User: A tryptophan in a loop of the target, a Sauria B30.2/SPRY domain-containing protein, sits against this nanobody. Here are the starting sequences, each numbered sequentially along its chain.

Target: MLSCTLALSAFTNSAVLCQLNVTLDPDTAHPELVLSEDRKSVREGDTHTRQHLPDNPERFDSDLCVLGCEGFTSGRHCWEVEVGGGESWAVGAARESVGRKGRISRSPEGGIWAVQCWWGGQFRALTDPEAPLPLPRIPSRIRVCLDCDRGQVTFIDAGDETSIFTFPPGPIPGERIRPWLWVGSGAQLILCP

Nanobody: EVQLVESGGGLVQAGGSLRLSCAASGRTSSILVMGWFRQAPGKERTFVARIAVKSGDTYYADSVKGRFTISRDNAKNTVYLQMNSLKPEDTAIYYCAALVDDERRGETTYWGQGTQVTVSS

The two are predicted to dock like this:
């Protein structure tokens, strides 16, 4: 009945595997984003029309972003994101204090650690400045691995288990780090079960 | 809002050349990148070339490198695609695209209506 057999291994204290219960937080979603009822998927809306949603403090109001409900302060965690389509998208992690109103800095200095696919399947790490990633093919599923203790975020192609990019370890800000998704025109991202 | 109007498509024989143009209008000061995509019959839209407005840096899909050249007239907000040594597999609807820094949506893409290019053997 329990879904996770990793607890049975008992030989490692930090087995890092995909955490399947990550969901999207609708209170953070930009008003043009459409979340599925189970809060596992997000897409950009067809009409460029803002939904009539509260302008609460935690909601992004400019960049097409959404946060995961789950947040982490210690230990190692991962989640997987499947690309459902589109011309550009980004996946990663953000600190709780990331800016919500107005344009945000999509970089570690702005509290975001992410990789982005854009025009023609070009990958880049959202470093400052952004760094191209010469991947041979577009990953269809990306594992985001967060090590809160080292301040390190790693991106893995979940299809073949190869490394996409690893941000350098650095000081963790001492606050919750949450899944972060950005959805460009026509894109859809799906948190995997 | 940004509007994009393509022109220059048509019928050409293999080995020939065409030059596509795309004029941008509206809030053009917020355009970051302009480029071209194409959609062959029954296929999904694929990237062809882009040019960064500020730096002038260009990038090309491997299938067109050495044959196609993207350029831009900054004063007129017009991007061009010079297509040389055309092949039948270049047959497609060619779409101009602009990546825009939008205060309400962040980075977003505007699309033109497309112009048909047909390369006959």
């Amino acid at each position: 009945m329990l879904s996770c057999t990793l607890a049975l291994s008992a030989f490692t204290n930090s087995a890092v595997l995909c955490q399947l219960n990550v969901t999207l937080d609708p209170d953070t979603a930009h008003p043009e984003l459409v979340l599925s009822e189970d809060r596992k998927s997000v897409r950009e809306g067809d009409t460029h029309t803002r939904q009539h949603l509260p302008d609460n403090p935690e909601r992004f109001d400019s960049d097409l972003c959404v946060l995961g409900c789950e947040g982490f302060t210690s230990g190692r965690h991962c989640w997987e994101v499947e690309v459902g389509g589109g011309e550009s998208w980004a996946v990663g992690a953000a600190r709780e204090s990331v800016g919500r109103k107005g344009r945000i800095s999509r970089s570690p200095e702005g509290g975001i650690w992410a990789v982005q696919c854009w025009w023609g399947g070009q990958f880049r790490a959202l470093t400052d400045p952004e760094a191209p990633l010469p991947l041979p093919r577009i990953p269809s599923r990306i594992r985001v691995c967060l090590d809160c203790d080292r301040g390190q975020v790693t991106f893995i192609d979940a299809g073949d288990e190869t490394s996409i990019f690893t941000f350098p370890p650095g000081p963790i800000p001492g606050e919750r780090i949450r899944p972060w998704l950005w959805v460009g025109s026509g894109a859809q991202l799906i948190l995997c079960p | 809002e940004v509007q994009l109007v393509e022109s220059g498509g048509g019928l050409v024989q293999a080995g020939g050349s065409l030059r596509l143009s795309c004029a941008a209008s509206g809030r053009t000061s917020s355009i970051l990148v302009m480029g071209w995509f194409r959609q062959a019959p029954g296929k999904e839209r694929t990237f062809v070339a882009r040019i960064a407005v500020k730096s002038g840096d260009t990038y090309y899909a491997d299938s067109v490198k050495g044959r196609f050249t993207i350029s831009r007239d900054n004063a007129k907000n017009t991007v061009y695609l010079q297509m040389n040594s055309l092949k039948p597999e270049d047959t497609a609807i060619y779409y101009c695209a602009a990546l825009v820094d939008d205060e309400r949506r962040g980075e977003t893409t505007y699309w033109g209506q497309g112009t048909q290019v047909t390369v006959s053997s």

How do the two meet?

Reply: All structures and outcomes here come from computation rather than experiment. That tryptophan, Trp119, lies against the binder's Val33, Phe37, Phe47, Arg50, Ala97, Leu99 and Thr109. The binder's CDR3 loop also reaches a polar stretch of the target that includes His30, Glu32, Ser62 and Arg103.

User: Does p.Thr109Trp confer improved recognition of the target?

Reply: No, predicted recognition worsens. In CDR3, Thr109 rests against the target's Trp119, while tryptophan also reaches Ser88 and Ser185. The wider contact doesn't explain the loss, though the large ring may fit awkwardly. The starting design remains the running best.

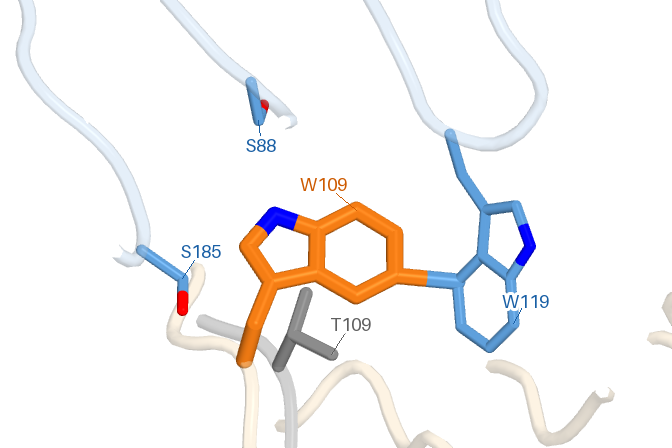
Mutation p.Thr109Trp near Ser88, Trp119 and Ser185, with the old side chain gray, the new one orange and target residues blue. Only one of the repeated predictions is pictured each time, with dashes for its possible hydrogen bonds; some don't hold up in repeat predictions, and the text doesn't count them.

User: Is p.Arg105Leu an upgrade over the running best for binding?

Reply: No, it's a predicted downgrade. This CDR3 arginine forms a salt bridge with the target's Glu32, lies against His48 and bonds backbone to backbone with Ser62. Leucine only grazes the target, and neighboring backbone hydrogen bonds disappear too. A hydrocarbon side chain seems ill suited to this polar patch.

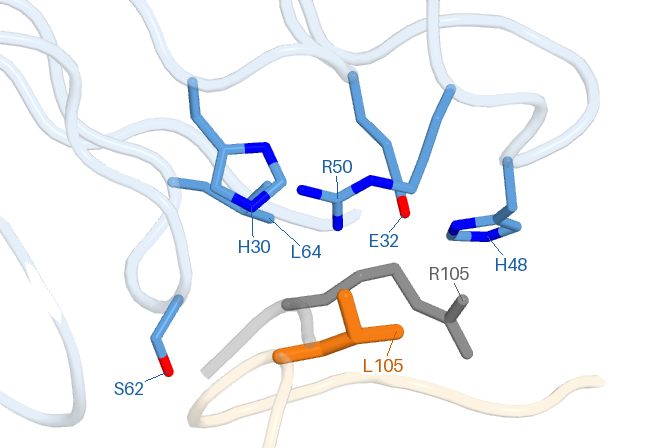
Mutation p.Arg105Leu, with the target's Glu32, His48, Arg50 and Ser62.

User: How would you describe the impact of p.Ala52Asn + p.Ala97Gly + p.Leu99Val on binding?

Reply: Positive, by prediction, and this becomes the running best. Position 52, in CDR2, has no lasting target contact either way. In CDR3, Gly97 draws back from the target's Trp119, while Val99 keeps leucine's contact with Trp118 and Trp119. The binder's Arg105 gains a salt bridge with Glu44. Smaller residues may let the tryptophans settle better, but no single mutation can be credited.

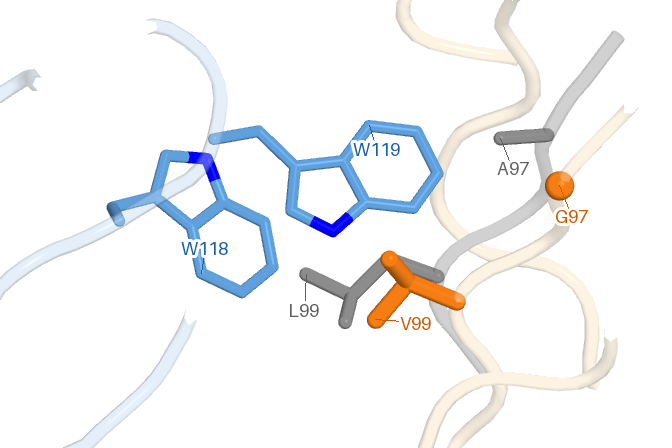
Mutations p.Leu99Val and p.Ala97Gly beside the target's Trp118 and Trp119.

User: Does p.Gly97His + p.Asp101Trp + p.Arg104His improve recognition?

Reply: No, modelled recognition worsens. Within CDR3, His97 presses against the target's Trp119, and Trp101 trades a salt bridge with Arg103 for packing against Ser62, Asp63 and Arg103. His104 keeps the backbone bond to His30 but loses contact with the target's Arg50. The binder shifts, and its Val33 leaves Trp119. Crowding or the lost charge pair could be responsible.

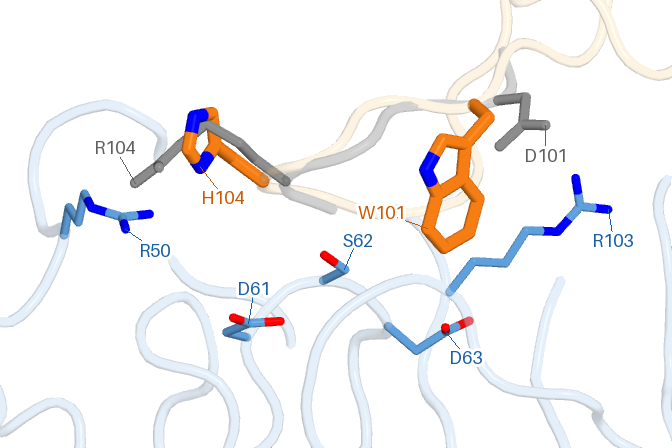
Mutations p.Arg104His and p.Asp101Trp near the target's Arg50, Ser62, Asp63 and Arg103.

User: Is p.Glu103Pro + p.Gly106Arg + p.Glu107Arg an upgrade?

Reply: No, it's a steep predicted downgrade. In the running best, the backbones of CDR3's Glu103 and Gly106 bond to the target's Ser62, and Glu107 pairs with the target's Arg106. The variant cannot be placed reliably, so its contacts are unknown. Proline, the loss of a flexible glycine and a reversed charge could each disturb the loop.

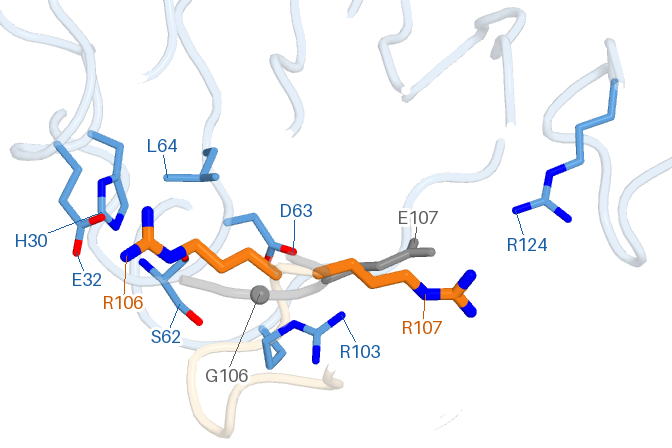
Mutations p.Gly106Arg and p.Glu107Arg, laid onto the earlier design's pose, near the target's Ser62, Asp63 and Arg103.

User: What is the impact of p.Asp102Tyr + p.Glu103Asp + p.Thr108Asn?

Reply: Strongly negative, in the prediction. Of these CDR3 residues, Asp102 brushes the target's Ser62 and Arg103, Glu103 bonds to Ser62 through its backbone, and Thr108 has no consistent contact. The variant has no trustworthy placement, so the cause stays unclear.

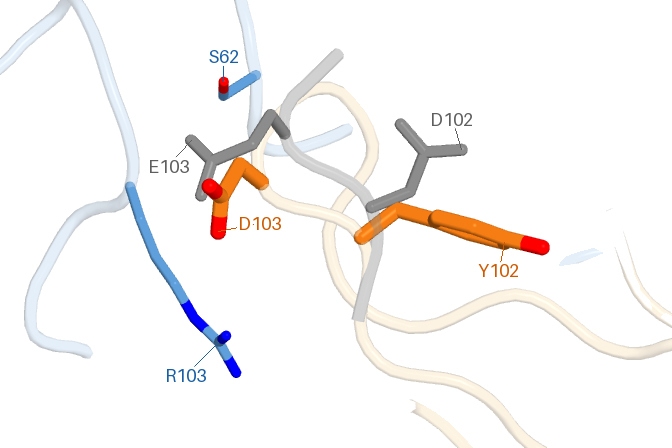
Mutations p.Asp102Tyr and p.Glu103Asp beside the target's Ser62 and Arg103.

User: Does p.Arg105Lys confer better recognition?

Reply: No, computed recognition worsens. The binder's Arg105 forms salt bridges with the target's Glu32 and Glu44 and a backbone bond with Ser62. Lysine keeps the charge but only skims Glu32 and Ser62. Arginine's longer reach and broad hydrogen-bonding tip probably matter here.

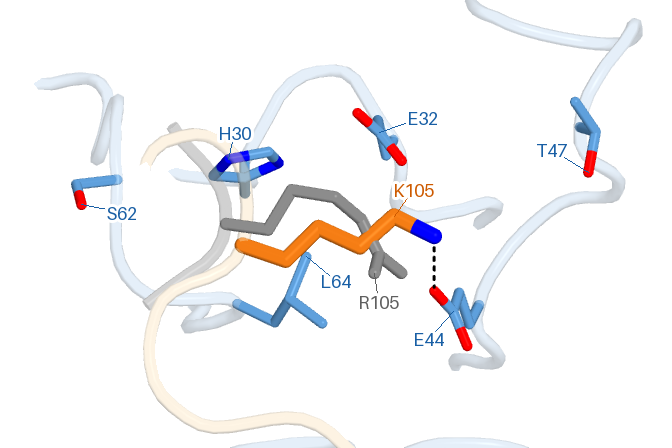
Mutation p.Arg105Lys near the target's Glu32, Glu44 and Ser62.

User: Is p.Arg105Asp an upgrade over the running best?

Reply: No, it's expected to be a downgrade. Aspartate finds a hydrogen bond to the target's His30 and a salt bridge with the target's Arg50, but it gives up arginine's glutamate partners and puts negative charge near Glu32. Nearby backbone bonds rearrange, and the new contacts apparently fail to compensate.

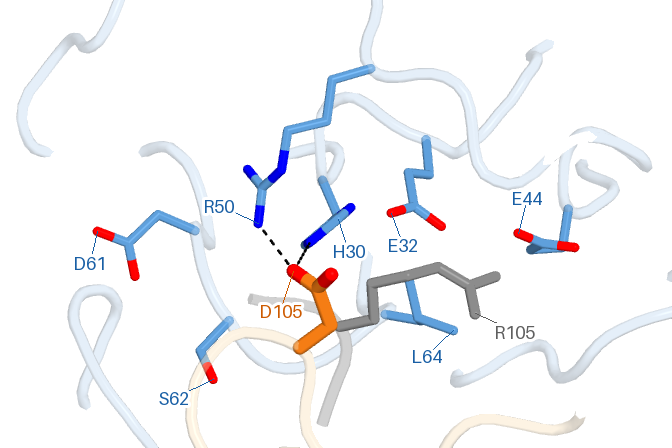
Mutation p.Arg105Asp among the target's His30, Glu32, Glu44 and Arg50.

User: How would you describe the impact of p.Glu103Tyr?

Reply: Very negative, according to the prediction. Tyrosine keeps this CDR3 position's backbone bond to the target's Ser62. The binder's Arg105 loses its own bond to Ser62, while the binder's Arg50 gains contact with Gln122. These small changes hardly explain so large a drop.

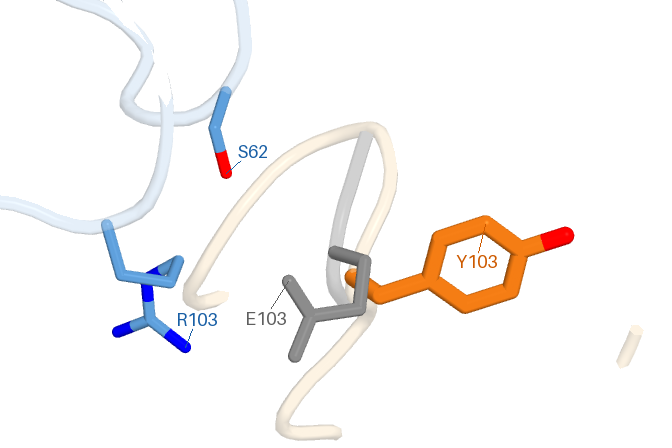
Mutation p.Glu103Tyr beside the target's Ser62 and Arg103.

User: Does p.Gly97Leu improve recognition of the target?

Reply: No, predicted recognition worsens sharply. Leucine packs against the target's Trp119, which glycine hardly reaches, but the binder's Val33 loses that ring. A hydrogen bond to the target's Gln122 also passes from the binder's Arg50 to Tyr59. Leucine probably occupies space that the tryptophan needs.

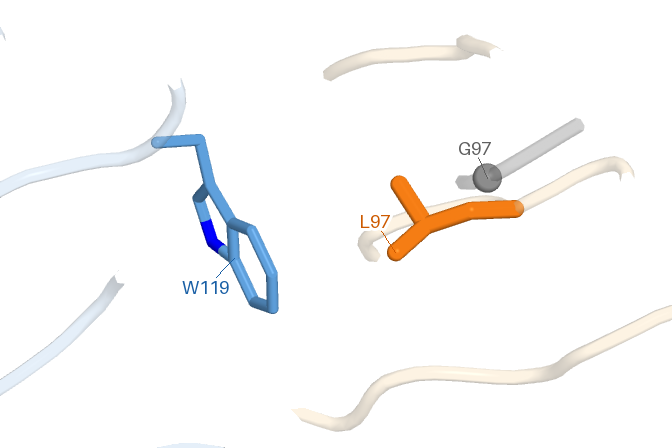
Mutation p.Gly97Leu beside the target's Trp119.

User: Is p.Gly35Val an upgrade for binding?

Reply: No, it's a large modelled downgrade. This CDR1 glycine also just brushes the target's Trp119. Valine makes fuller contact, and the binder's Glu107 gains a hydrogen bond to Trp119. However, the binder's Arg50 loses its bonds to the Trp119 backbone and Gln122, and Phe37 leaves the target's Glu87. Added bulk again seems to unseat the tryptophan.

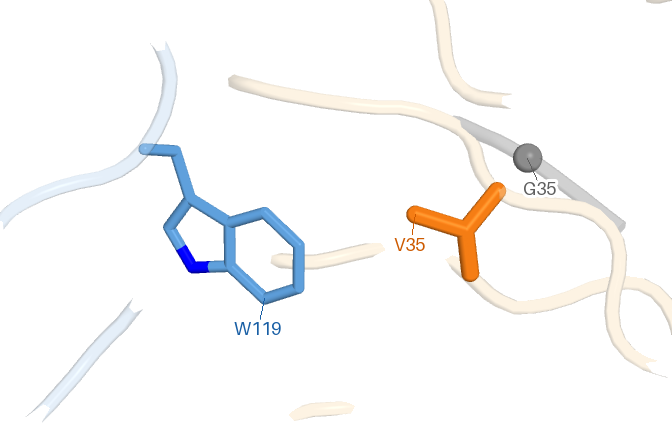
Mutation p.Gly35Val beside the target's Trp119, with the old binder laid onto the new pose.

User: What impact does p.Leu32Val have on binding?

Reply: A positive one, by prediction, making this the running best. Neither side chain at this CDR1 position keeps contact with the target, so the effect is presumably indirect. In CDR3, the backbones of Asp102 and Arg104 gain bonds to the target's Arg103 and Ser62, respectively, while Glu103 releases Ser62 and Arg104 releases His30 and Arg50. That reshuffling doesn't clearly explain the gain.

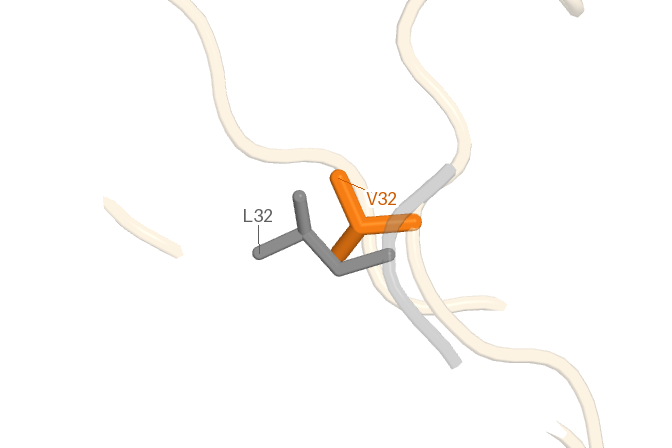
Mutation p.Leu32Val, with no target residue close enough to be drawn.

User: Does p.Gly97Arg confer improved recognition?

Reply: No, computed recognition is far worse. Glycine leaves room beside the target's Trp119, and with arginine no dependable arrangement of the complex emerges. A long, charged side chain is probably hard to accommodate there.

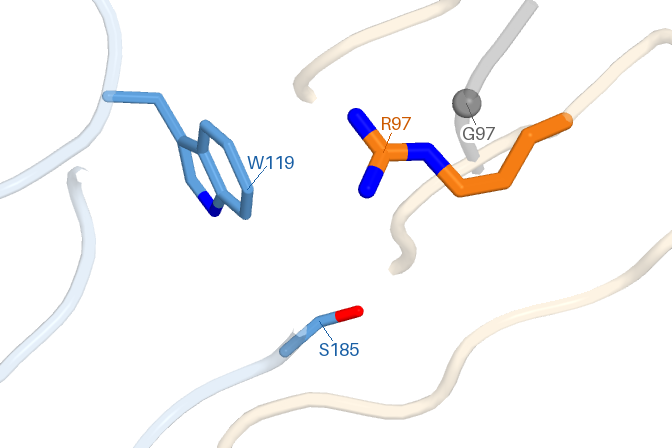
Mutation p.Gly97Arg near the target's Trp119 and Ser185.

User: Is p.Tyr59Asn + p.Gly97Phe + p.Gly106Ala an upgrade?

Reply: No, it's a major predicted downgrade. In CDR2, Asn59 swaps contact with the target's Gln122 for a bond to the Gly120 backbone. Phe97 meets Trp119, and Ala106 loses glycine's bonds to Ser62, lying against Asp63 and Arg103 instead. The binder shifts, with its Phe47 leaving Trp119 and its Arg50 leaving Trp118. Crowding at 97 would fit the earlier designs, though it isn't isolated here.

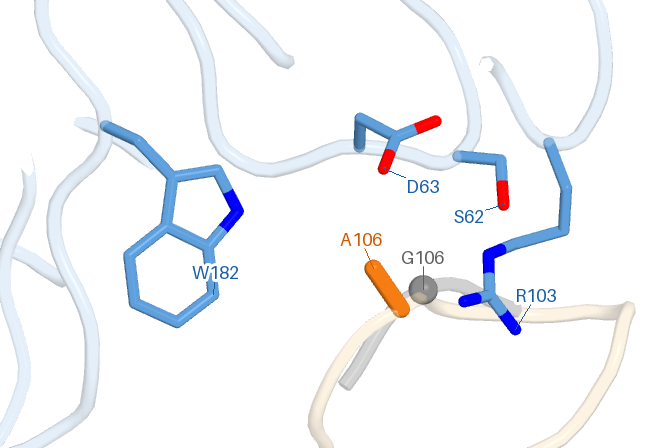
Mutation p.Gly106Ala near the target's Ser62, Asp63 and Arg103.

User: How would you describe the impact of p.Tyr59Phe + p.Arg105Lys + p.Tyr110Lys?

Reply: Negative, as modelled. Phe59 touches the target's Gly120 instead of Gln122. Lys105 loses the Glu32 salt bridge and bonds through its backbone to the target's Arg103. In CDR3, Lys110 gives up tyrosine's contact with His48, and the binder's Thr108 and Thr109 let go of that histidine too. Lysine at 105 is unfavorable alone, but the other mutations may contribute.

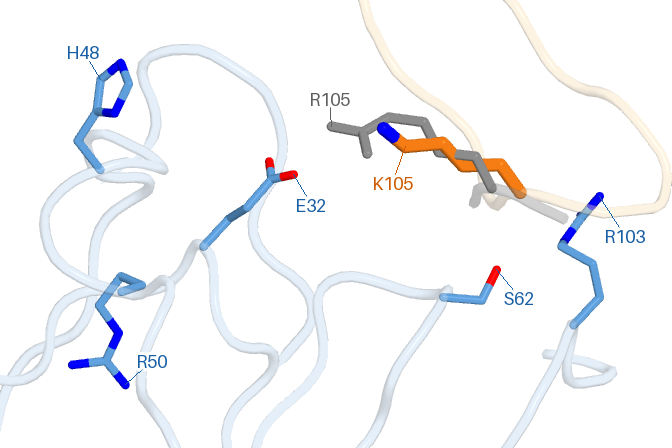
Mutation p.Arg105Lys, with the target's Glu32, His48, Ser62 and Arg103.

User: Does p.Val99Tyr improve recognition?

Reply: No, recognition is expected to worsen. Tyrosine contacts the target's Trp118 and Trp119, as valine does. The binder's Arg105 gains contact with His48, but Glu107 loses its hydrogen bond and packing with Trp118, and Gly106 loses its backbone-to-backbone bond with Ser62. The larger ring may displace the rest of CDR3.

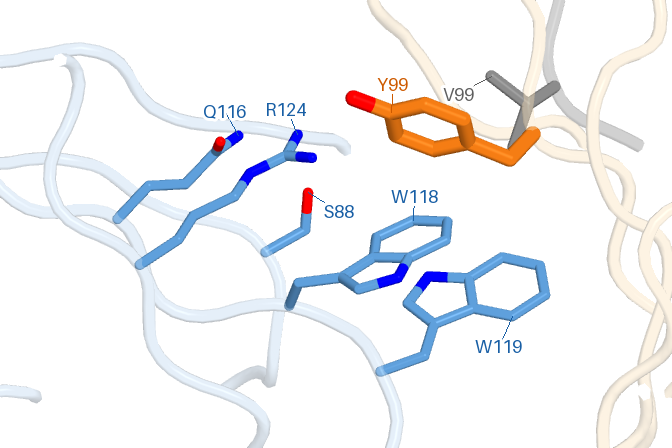
Mutation p.Val99Tyr beside the target's Trp118 and Trp119.

User: Is p.Thr108Ile an upgrade over the running best?

Reply: No, it's a severe computed downgrade. Isoleucine rests against the target's His48 just as this CDR3 threonine does, while the binder's Thr109 loses contact with Trp119. Removing a polar group in polar surroundings may hurt, but the contacts don't account for the size of the loss.

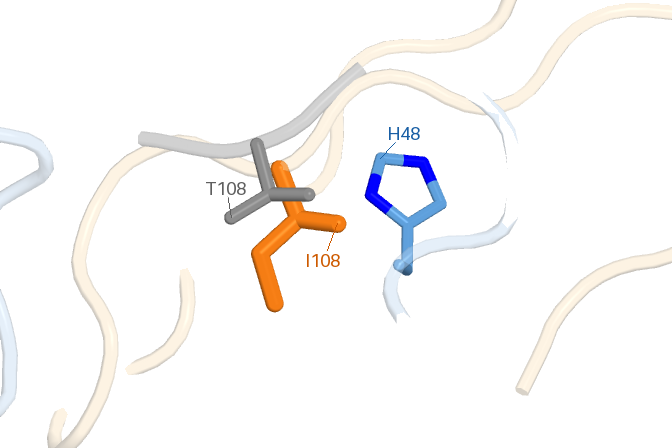
Mutation p.Thr108Ile beside the target's His48.

User: And what is the impact of p.Thr108Arg?

Reply: Positive, by prediction, and it becomes the running best. In place of threonine's contact with the target's His48, arginine forms a salt bridge with Glu32, hydrogen-bonds to His30 and the Ser62 backbone, and lies along Leu64. The binder's Trp111 gains contact with Glu87, although Phe47 leaves Trp119 and Gly106 loses its backbone-to-backbone bond with Ser62. Length and a charged, hydrogen-bonding tip probably let arginine reach partners that threonine and isoleucine cannot.

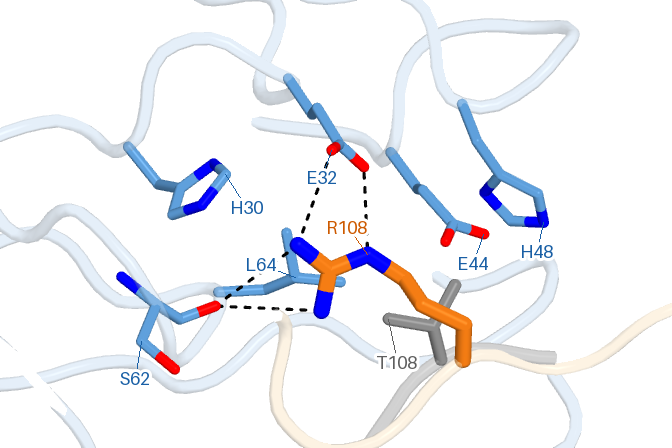
Mutation p.Thr108Arg among the target's His30, Glu32, His48, Ser62 and Leu64.

User: Which design is best overall?

Reply: The one carrying p.Leu32Val + p.Ala52Asn + p.Ala97Gly + p.Leu99Val + p.Thr108Arg. Its predicted binding is far better than the starting design's, and its interface is modelled with confidence.

Final sequence: EVQLVESGGGLVQAGGSLRLSCAASGRTSSIVVMGWFRQAPGKERTFVARINVKSGDTYYADSVKGRFTISRDNAKNTVYLQMNSLKPEDTAIYYCGAVVDDERRGERTYWGQGTQVTVSS

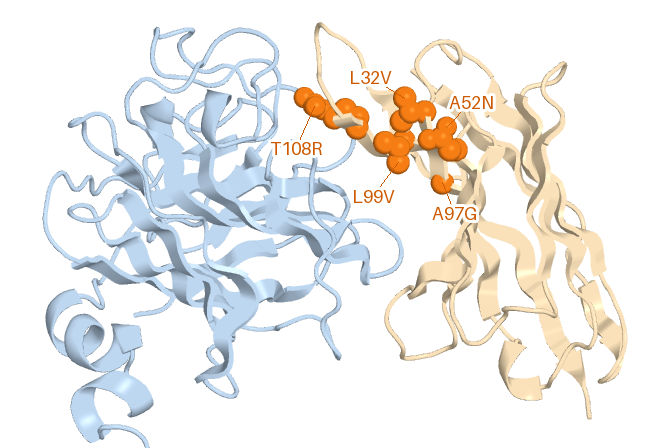
The whole final complex, with the target pale blue, the binder pale orange and side chains that differ from the start as orange spheres.

User: What does this target want from a binder?

Reply: The predictions favor a roomy, largely hydrophobic seat for the target's Trp118 and Trp119. The binder's Val33, Phe37, Arg50, Val99 and Thr109 line it, while glycines at 35 and 97 leave space. At its edges, the binder's Arg50 hydrogen-bonds to Gln122, Glu107 bonds to Trp118, and the framework's Arg45 pairs with Glu87.

On the polar side, they favor arginines at binder positions 105 and 108, both pairing with the target's Glu32. The best design also keeps Asp101 opposite the target's Arg103, Tyr110 against His48, and a CDR3 backbone that bonds to Ser62. Away from the contact surface, valine is preferred to leucine at binder position 32.

The predictions disfavor added bulk at binder positions 35, 97, 99 and 109, even when it touches more of the target. They also argue against tyrosine in place of Glu103, isoleucine at 108, and replacing Arg105, even with lysine.